# Fitting a minibinder to a Bet v I protein from yam

A charged glutamate sits on a helix among valine, leucine and methionine side chains. It marks our site on a Bet v I/Major latex protein domain-containing protein from Dioscorea (the sequence may be just one domain).

Target: MVVGGFSEELKSSVSPARLWKAAVSHVHIMLPKISPQFVASMEIVQGDGGVGTIKVITFTHAIKELSVLKIHVDEVDEEKFHYKYSVVEGGNPNYESSSYKYKFEPSEDGGCLCKVSGEYKTIGDYEPTEQEKVLGKEGFLNTFMAIDAYLQANPNECA

Starting 76-residue binder: SQLEELKELRKEVKKEKDDEDDDELKIILEQQADIVQAFLDDQSDDEEDESQVKAQLILAKSKFKRYREIKKKKKQ

In silico complex, binder last:
Amino acid sequence: MVVGGFSEELKSSVSPARLWKAAVSHVHIMLPKISPQFVASMEIVQGDGGVGTIKVITFTHAIKELSVLKIHVDEVDEEKFHYKYSVVEGGNPNYESSSYKYKFEPSEDGGCLCKVSGEYKTIGDYEPTEQEKVLGKEGFLNTFMAIDAYLQANPNECA
Amino acid sequence: SQLEELKELRKEVKKEKDDEDDDELKIILEQQADIVQAFLDDQSDDEEDESQVKAQLILAKSKFKRYREIKKKKKQ
Repeated sequence: MVVGGFSEELKSSVSPARLWKAAVSHVHIMLPKISPQFVASMEIVQGDGGVGTIKVITFTHAIKELSVLKIHVDEVDEEKFHYKYSVVEGGNPNYESSSYKYKFEPSEDGGCLCKVSGEYKTIGDYEPTEQEKVLGKEGFLNTFMAIDAYLQANPNECA
Repeated sequence: SQLEELKELRKEVKKEKDDEDDDELKIILEQQADIVQAFLDDQSDDEEDESQVKAQLILAKSKFKRYREIKKKKKQ
């Protein structure tokens, strides 16, 4: 079993509350609008957004070999803007488990210091290549950065 | 203009020296530029289309800034 992951800090001019709304509480509405070239739909299929909630992302054909990603919400703290979810379907088939975290902290200029991280455990002794790790990390970060960019371009959204 | 911004971004991406460890990141940047071009090619006078192109340009610039930061850290 190989354990790995990443941590990144991203600075945004968007407030923590707006990022939380777009990336967490309303992500199922926002993501198809933000990334229509990649995301066909997103639905909450169980729960109301709290711990135990199941969300399903359906991708367009632009995403090869992956049509659906199903996630389980592990942690939600709306006061601290802490969020964690685990992939339960559609993740890397060589991983036994994987999870992702957001932490949104206010910055002094009214924006947000975004702390994002991912963690995985492999099946058996599978060792991800450096290329595989980079592409997996960048796929996750693209979603977050796309949300951030959309909110910058649409200042009245998720106000 | 948004087209001029995209052309300038493509120039900056091409100036970046290829590195075997960073080839995938540069490919991602070029793909993002192609996405912006596709939105520009489909653009109408609709306010929503202009906002979407703006968002994609911001995303492309953010990804390029992050790429430059990664390259800087490797030199350290």

Nothing here is measured: every structure and every effect on binding is a model's prediction.

That glutamate is the target's Glu138. The binder meets the site with its second helix (including positions 24–42) and its third (including 51–70). Each variant is built on the running best, initially the starting design, and its substitutions are dropped unless it takes over.

## 1. Would you expect Glu24Gly and Leu59Arg to loosen the binder's hold?

The binder's Glu24 grazes target Gln131, while Leu59 rests against target Met145 and Ala146.

Result: Yes, the predicted hold loosens sharply. The binder docks differently, with Gly24 skimming target Leu135 and Arg59 pairing with Glu138 while still touching Met145. The salt bridge probably cannot repay a charge on a nonpolar patch plus a helix-weakening glycine.

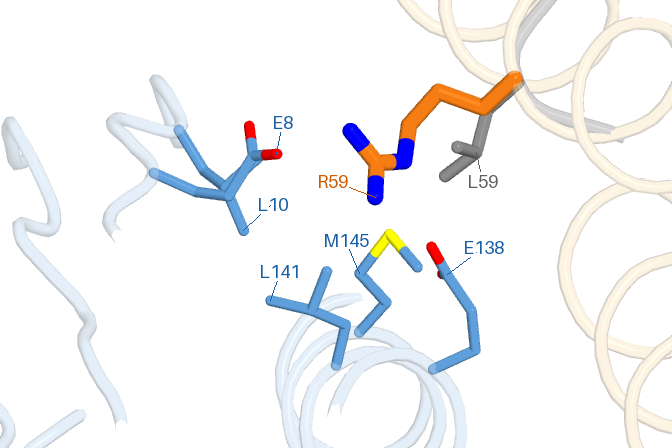
Leu59Arg near target Glu138 and Met145, with the old binder overlaid on the new pose (old side chain gray, new orange, target residues blue). Dashes in these pictures mark polar contacts in a single prediction; a bond that most other predictions lack is treated as absent in the text.

## 2. Is the effect of Leu25Asn, Ser51Asn and Ala55Lys positive, negative or null?

Leu25 leans on target Glu138, Ser51 hydrogen-bonds to target Asn154, and Ala55 lies against target Tyr150.

Result: Strongly negative for predicted affinity. No reliable pose emerges. Lysine may be too big for alanine's place, but the three effects cannot be separated.

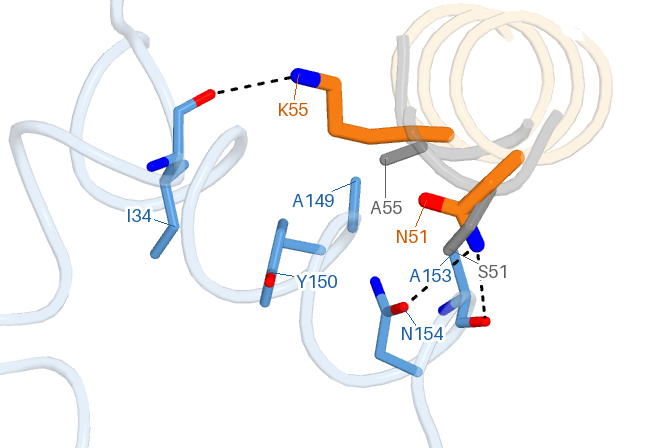
Ala55Lys and Ser51Asn near target Tyr150 and Asn154.

## 3. If we make Ile35Ser, Gln52Trp and Lys54Phe, do we lose affinity?

Ile35 contacts target Phe38, Gln52 brushes target Lys33, Ile34, Pro36 and Tyr150, and Lys54 lies against target Ala153.

Result: Yes, predicted affinity plunges. Again the binder's placement is uncertain. Losing a hydrophobic contact or adding aromatic bulk could be responsible.

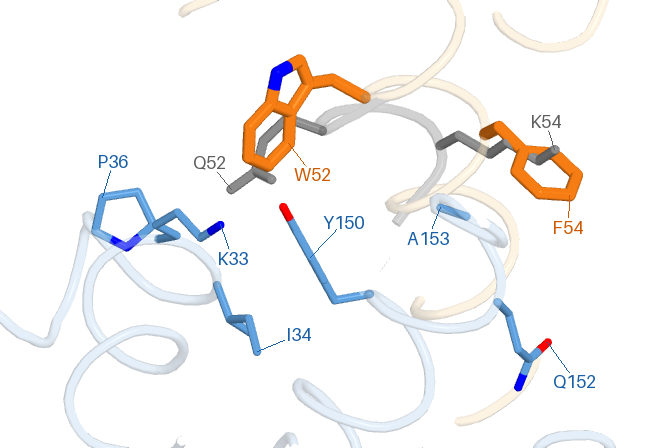
Gln52Trp and Lys54Phe overlaid on the earlier pose, near target Ile34, Tyr150 and Ala153.

## 4. Do Ile58Val and Lys63Ile make the binder stickier?

Ile58 covers target Ala149, Gln152 and Ala153. Lys63 hydrogen-bonds to target Asn142 and lies along Met145.

Result: No, it is predicted to be much less sticky. Val58 no longer reaches Ala153, and Ile63 keeps only Met145. Both shorter side chains may fit less snugly.

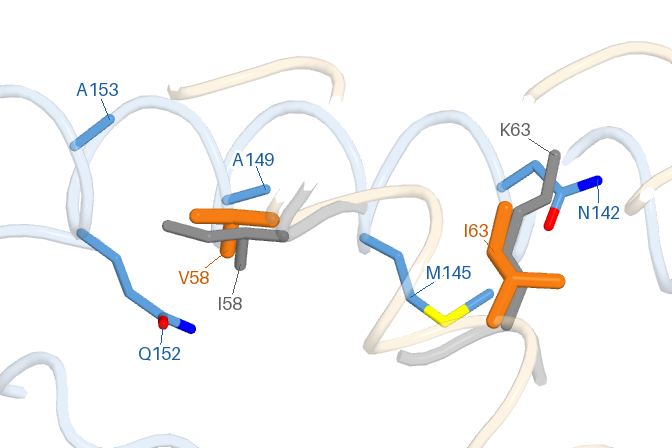
Ile58Val and Lys63Ile near target Asn142, Met145 and Ala153.

## 5. Would you expect Glu24Asp to loosen the hold?

Glu24 only just reaches target Gln131.

Result: No, the modelled hold is about the same, and the running best stays. Asp24 grazes target Gln131 and Val134, apparently trading one marginal acid for another.

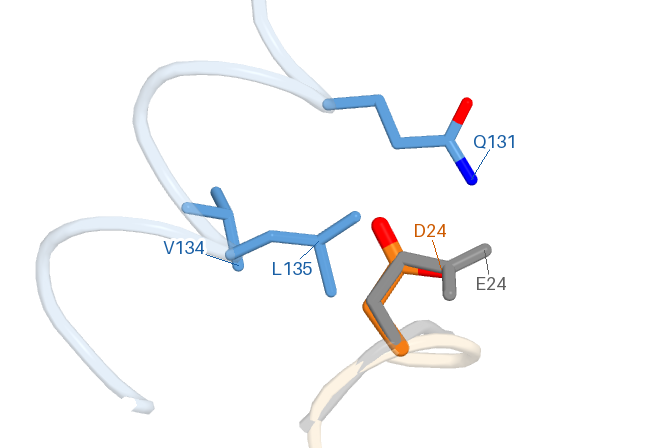
Glu24Asp beside target Gln131 and Val134.

## 6. Is the effect of Phe39Arg and Lys54Phe positive, negative or null?

Phe39 rests on target Gln37, and Lys54 on target Ala153.

Result: Strongly negative for computed affinity. Arg39 finds no lasting partner, and the binder's Ile28 leaves target Glu138. Phe54 keeps the Ala153 contact, so losing the ring at 39 is a plausible cause, though unproven.

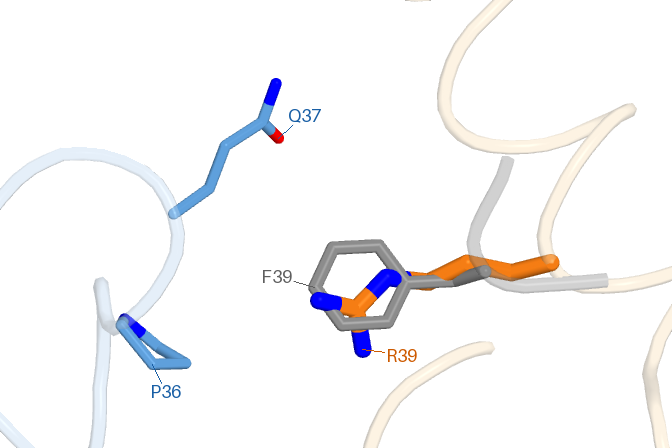
Phe39Arg beside target Pro36 and Gln37.

## 7. If we make Gln56His and Ile58Lys, do we lose affinity?

Gln56 skims target Ile34 and Gln37, while Ile58 sits on target Ala149, Gln152 and Ala153.

Result: Yes, predicted affinity falls steeply. His56 hydrogen-bonds to Gln37, and Lys58 keeps isoleucine's partners. Contacts alone do not explain the loss, although a charge beside alanines may be costly.

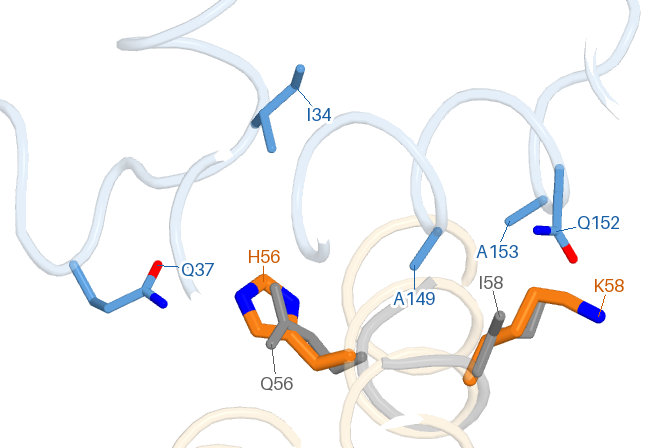
Gln56His and Ile58Lys near target Gln37, Ala149 and Ala153.

## 8. Does Glu24Ile make the binder stickier?

The running best still has Glu24, in faint contact with target Gln131.

Result: Yes, stickier in the prediction, and this becomes the running best. Ile24 settles against target Gln131, Val134 and Leu135. As the only substitution, it earns the credit, probably by covering nonpolar surface that neither acid could use.

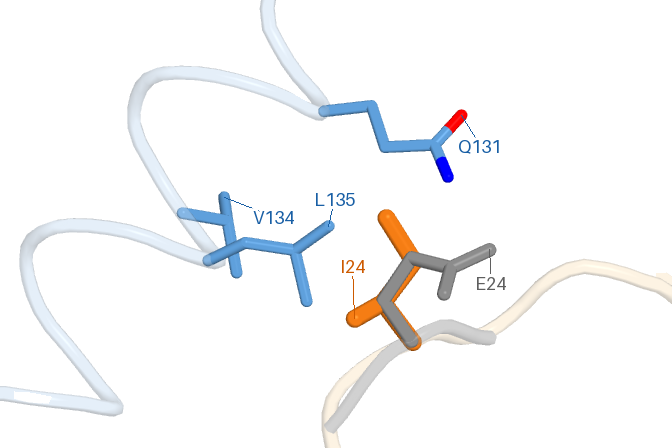
Glu24Ile beside target Gln131, Val134 and Leu135.

## 9. Would you expect Ile28Gln, Ser51Asn and Lys63Met to loosen the hold?

Ile28 leans on target Glu138. Ser51 and Lys63 hydrogen-bond to target Asn154 and Asn142, respectively.

Result: No, the predicted hold tightens, and all three carry forward. Gln28 now hydrogen-bonds to Asn142, while Asn51 and Met63 touch the target only lightly. The binder's Gln56 also bonds to the backbone of target Ile34. Perhaps Gln28 takes over lysine's role without its charge, but no single substitution can claim the gain.

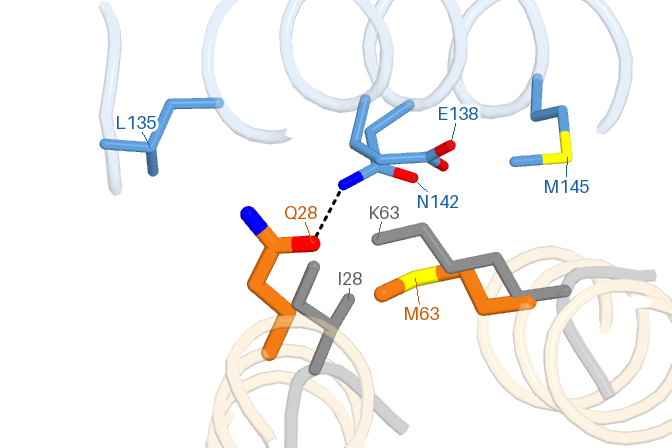
Lys63Met and Ile28Gln near target Glu138, Asn142 and Met145.

## 10. Is the effect of Ile58Val and Leu59Asn positive, negative or null?

Ile58 contacts target Ala149 and Gln152, and Leu59 contacts target Met145 and Ala146.

Result: Strongly negative for modelled affinity. Val58 keeps its partners, but Asn59 trades Met145 for Ala149. Like arginine earlier, a polar group at 59 probably suits this greasy patch poorly, though valine may share the blame.

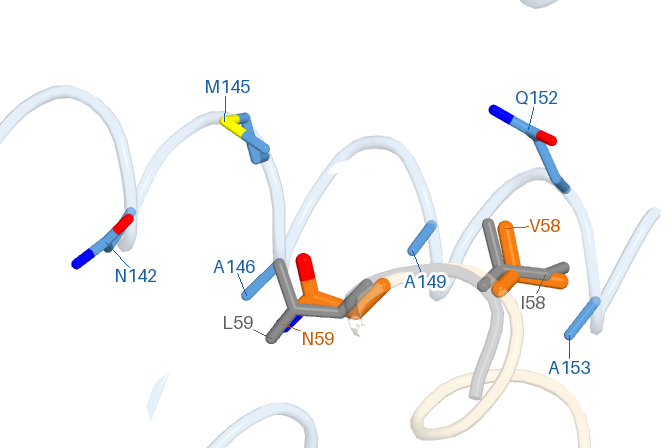
Leu59Asn and Ile58Val near target Met145, Ala146 and Ala149.

## 11. If we make Ala55Thr, Ser62Val and Arg66Ala, do we lose affinity?

Ala55 touches target Tyr150, and Ser62 grazes target Met145. Arg66 lies on Met145 and forms salt bridges with target Glu8 and Glu138, despite the like charge of nearby Lys137.

Result: Yes, predicted affinity drops heavily. Thr55 keeps Tyr150 and Val62 presses on Met145, but the pose shifts and the binder's Ile35 and Phe39 leave target Gln37. Ala66 cannot form salt bridges, a likely part of the cost.

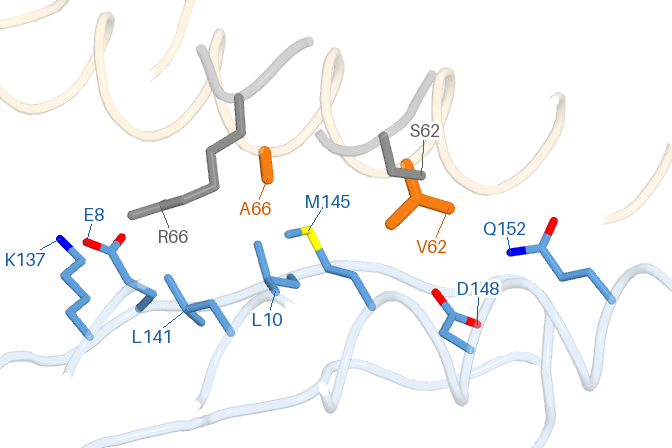
Arg66Ala and Ser62Val near target Glu8, Lys137 and Met145.

## 12. Does Ile70Leu make the binder stickier?

Ile70 has no consistent partner on the target.

Result: No, it is predicted to be about equally sticky, and the running best stays. Leu70 just brushes target Glu138, presumably too peripheral to matter.

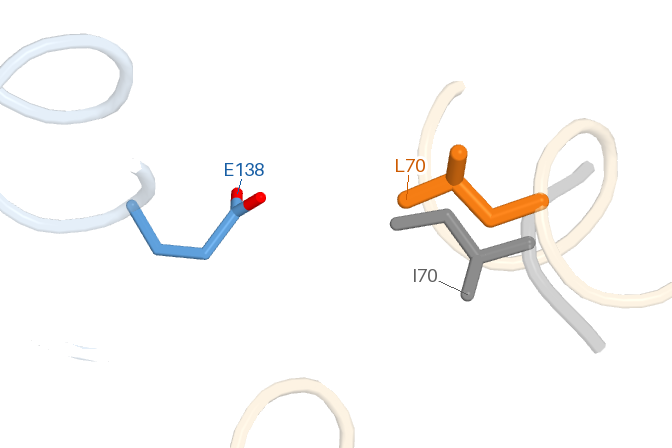
Ile70Leu near target Glu138.

## 13. Would you expect Leu25Lys and Gln28Leu to loosen the hold?

Leu25 rests on target Glu138, and Gln28 hydrogen-bonds to target Asn142.

Result: No, the computed hold tightens, giving a new running best. Lys25 makes no stable contact, but Leu28 spreads over target Val134, Leu135 and Glu138. The binder's Ile27 gains Leu135, while Ile24 moves from Leu135 toward target Glu130. This nonpolar cluster may outweigh the lost hydrogen bond, though the substitutions are not tested separately.

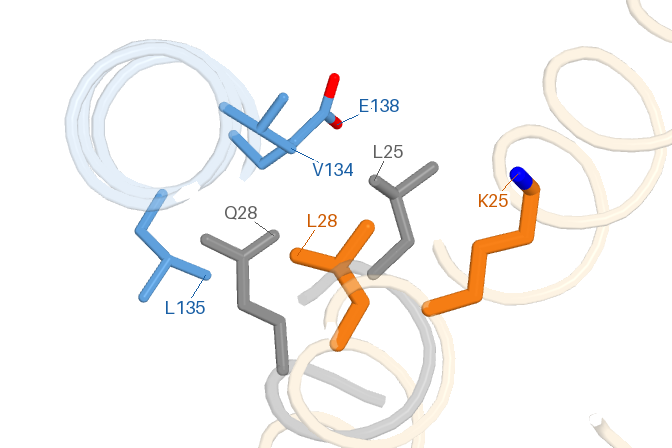
Gln28Leu and Leu25Lys near target Val134, Leu135 and Glu138, with the old binder overlaid on the new pose.

## 14. Is the effect of Lys25Leu and Ser62Phe positive, negative or null?

Lys25 stays largely clear of the target, and Ser62 skims target Met145.

Result: Negative for predicted affinity. Leu25 meets target Val134 and Glu138, and Phe62 meets Met145, but the binder's Ile24, Ile27 and Leu28 each lose a partner. The added contacts seem to come at the cluster's expense.

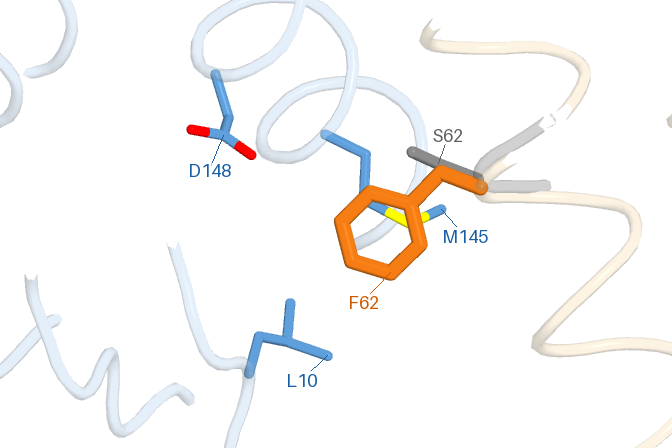
Ser62Phe near target Leu10, Met145 and Asp148.

## 15. If we make Asp21Leu, Leu28Gln and Ser62Phe, do we lose affinity?

Asp21 sits in a loop with no regular target contact. Leu28 covers target Val134, Leu135 and Glu138, and Ser62 grazes target Met145.

Result: Yes, expected affinity falls a long way. Leu21 finds no partner, Phe62 touches Met145, and Gln28 returns to target Asn142 as the cluster loosens. This exceeds the previous loss with Phe62, suggesting that Leu28 matters, though the variants differ elsewhere too.

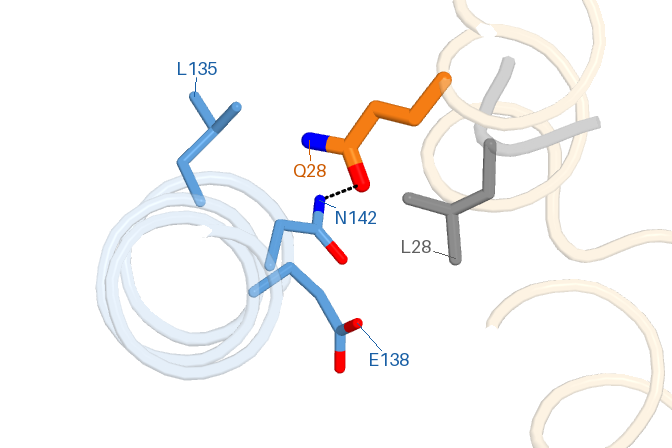
Leu28Gln near target Leu135, Glu138 and Asn142, with the old binder overlaid on the new pose.

## 16. Do Asp21Leu and Ile58Leu make the binder stickier?

Loop residue Asp21 lacks a target partner, while Ile58 sits against target Ala149 and Gln152.

Result: No, less sticky in the prediction. Leu21 remains unengaged, Leu58 only skims the target, and the second helix's cluster again loses contacts. Isoleucine's shape may matter, but Leu21 could also contribute.

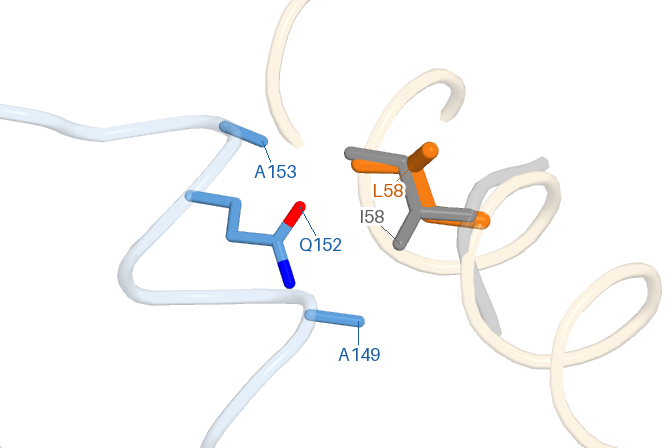
Ile58Leu beside target Ala149, Gln152 and Ala153.

## What this target wants

Variant 13 is the overall best, with a confidently modelled interface and far better predicted binding than the start. It carries Glu24Ile, Leu25Lys, Ile28Leu, Ser51Asn and Lys63Met.

Final binder: SQLEELKELRKEVKKEKDDEDDDIKKILLEQQADIVQAFLDDQSDDEEDENQVKAQLILAKSMFKRYREIKKKKKQ

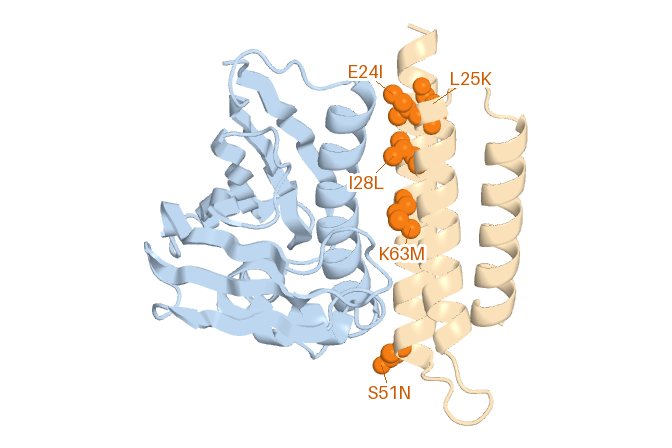
The final complex, with the target pale blue, the binder pale orange and side chains that differ from the start as orange spheres.

On the binder's second helix, the predictions favor aliphatic side chains at 24, 27 and 28, facing target Val134 and Leu135. Position 24 has the cleanest evidence. Further along, Ile35 and Phe39 cover target Phe38 and Gln37, and Asp42 hydrogen-bonds to Gln37.

On the third helix, they favor Ile58 against target Ala149 and Gln152, Leu59 against Met145 and Ala146, and Arg66 bridging Glu8 and Glu138. Polar Asn51 bonds to target Asn154, Lys54 rests on Ala153, and Met63 lies against Asn142.

The predictions discourage polar or charged residues at 35, 39 and 59, any tested replacement of Ile58, removing Arg66, enlarging 55 or 62, and phenylalanine at 54. All these warnings come from combined substitutions, so each remains tentative.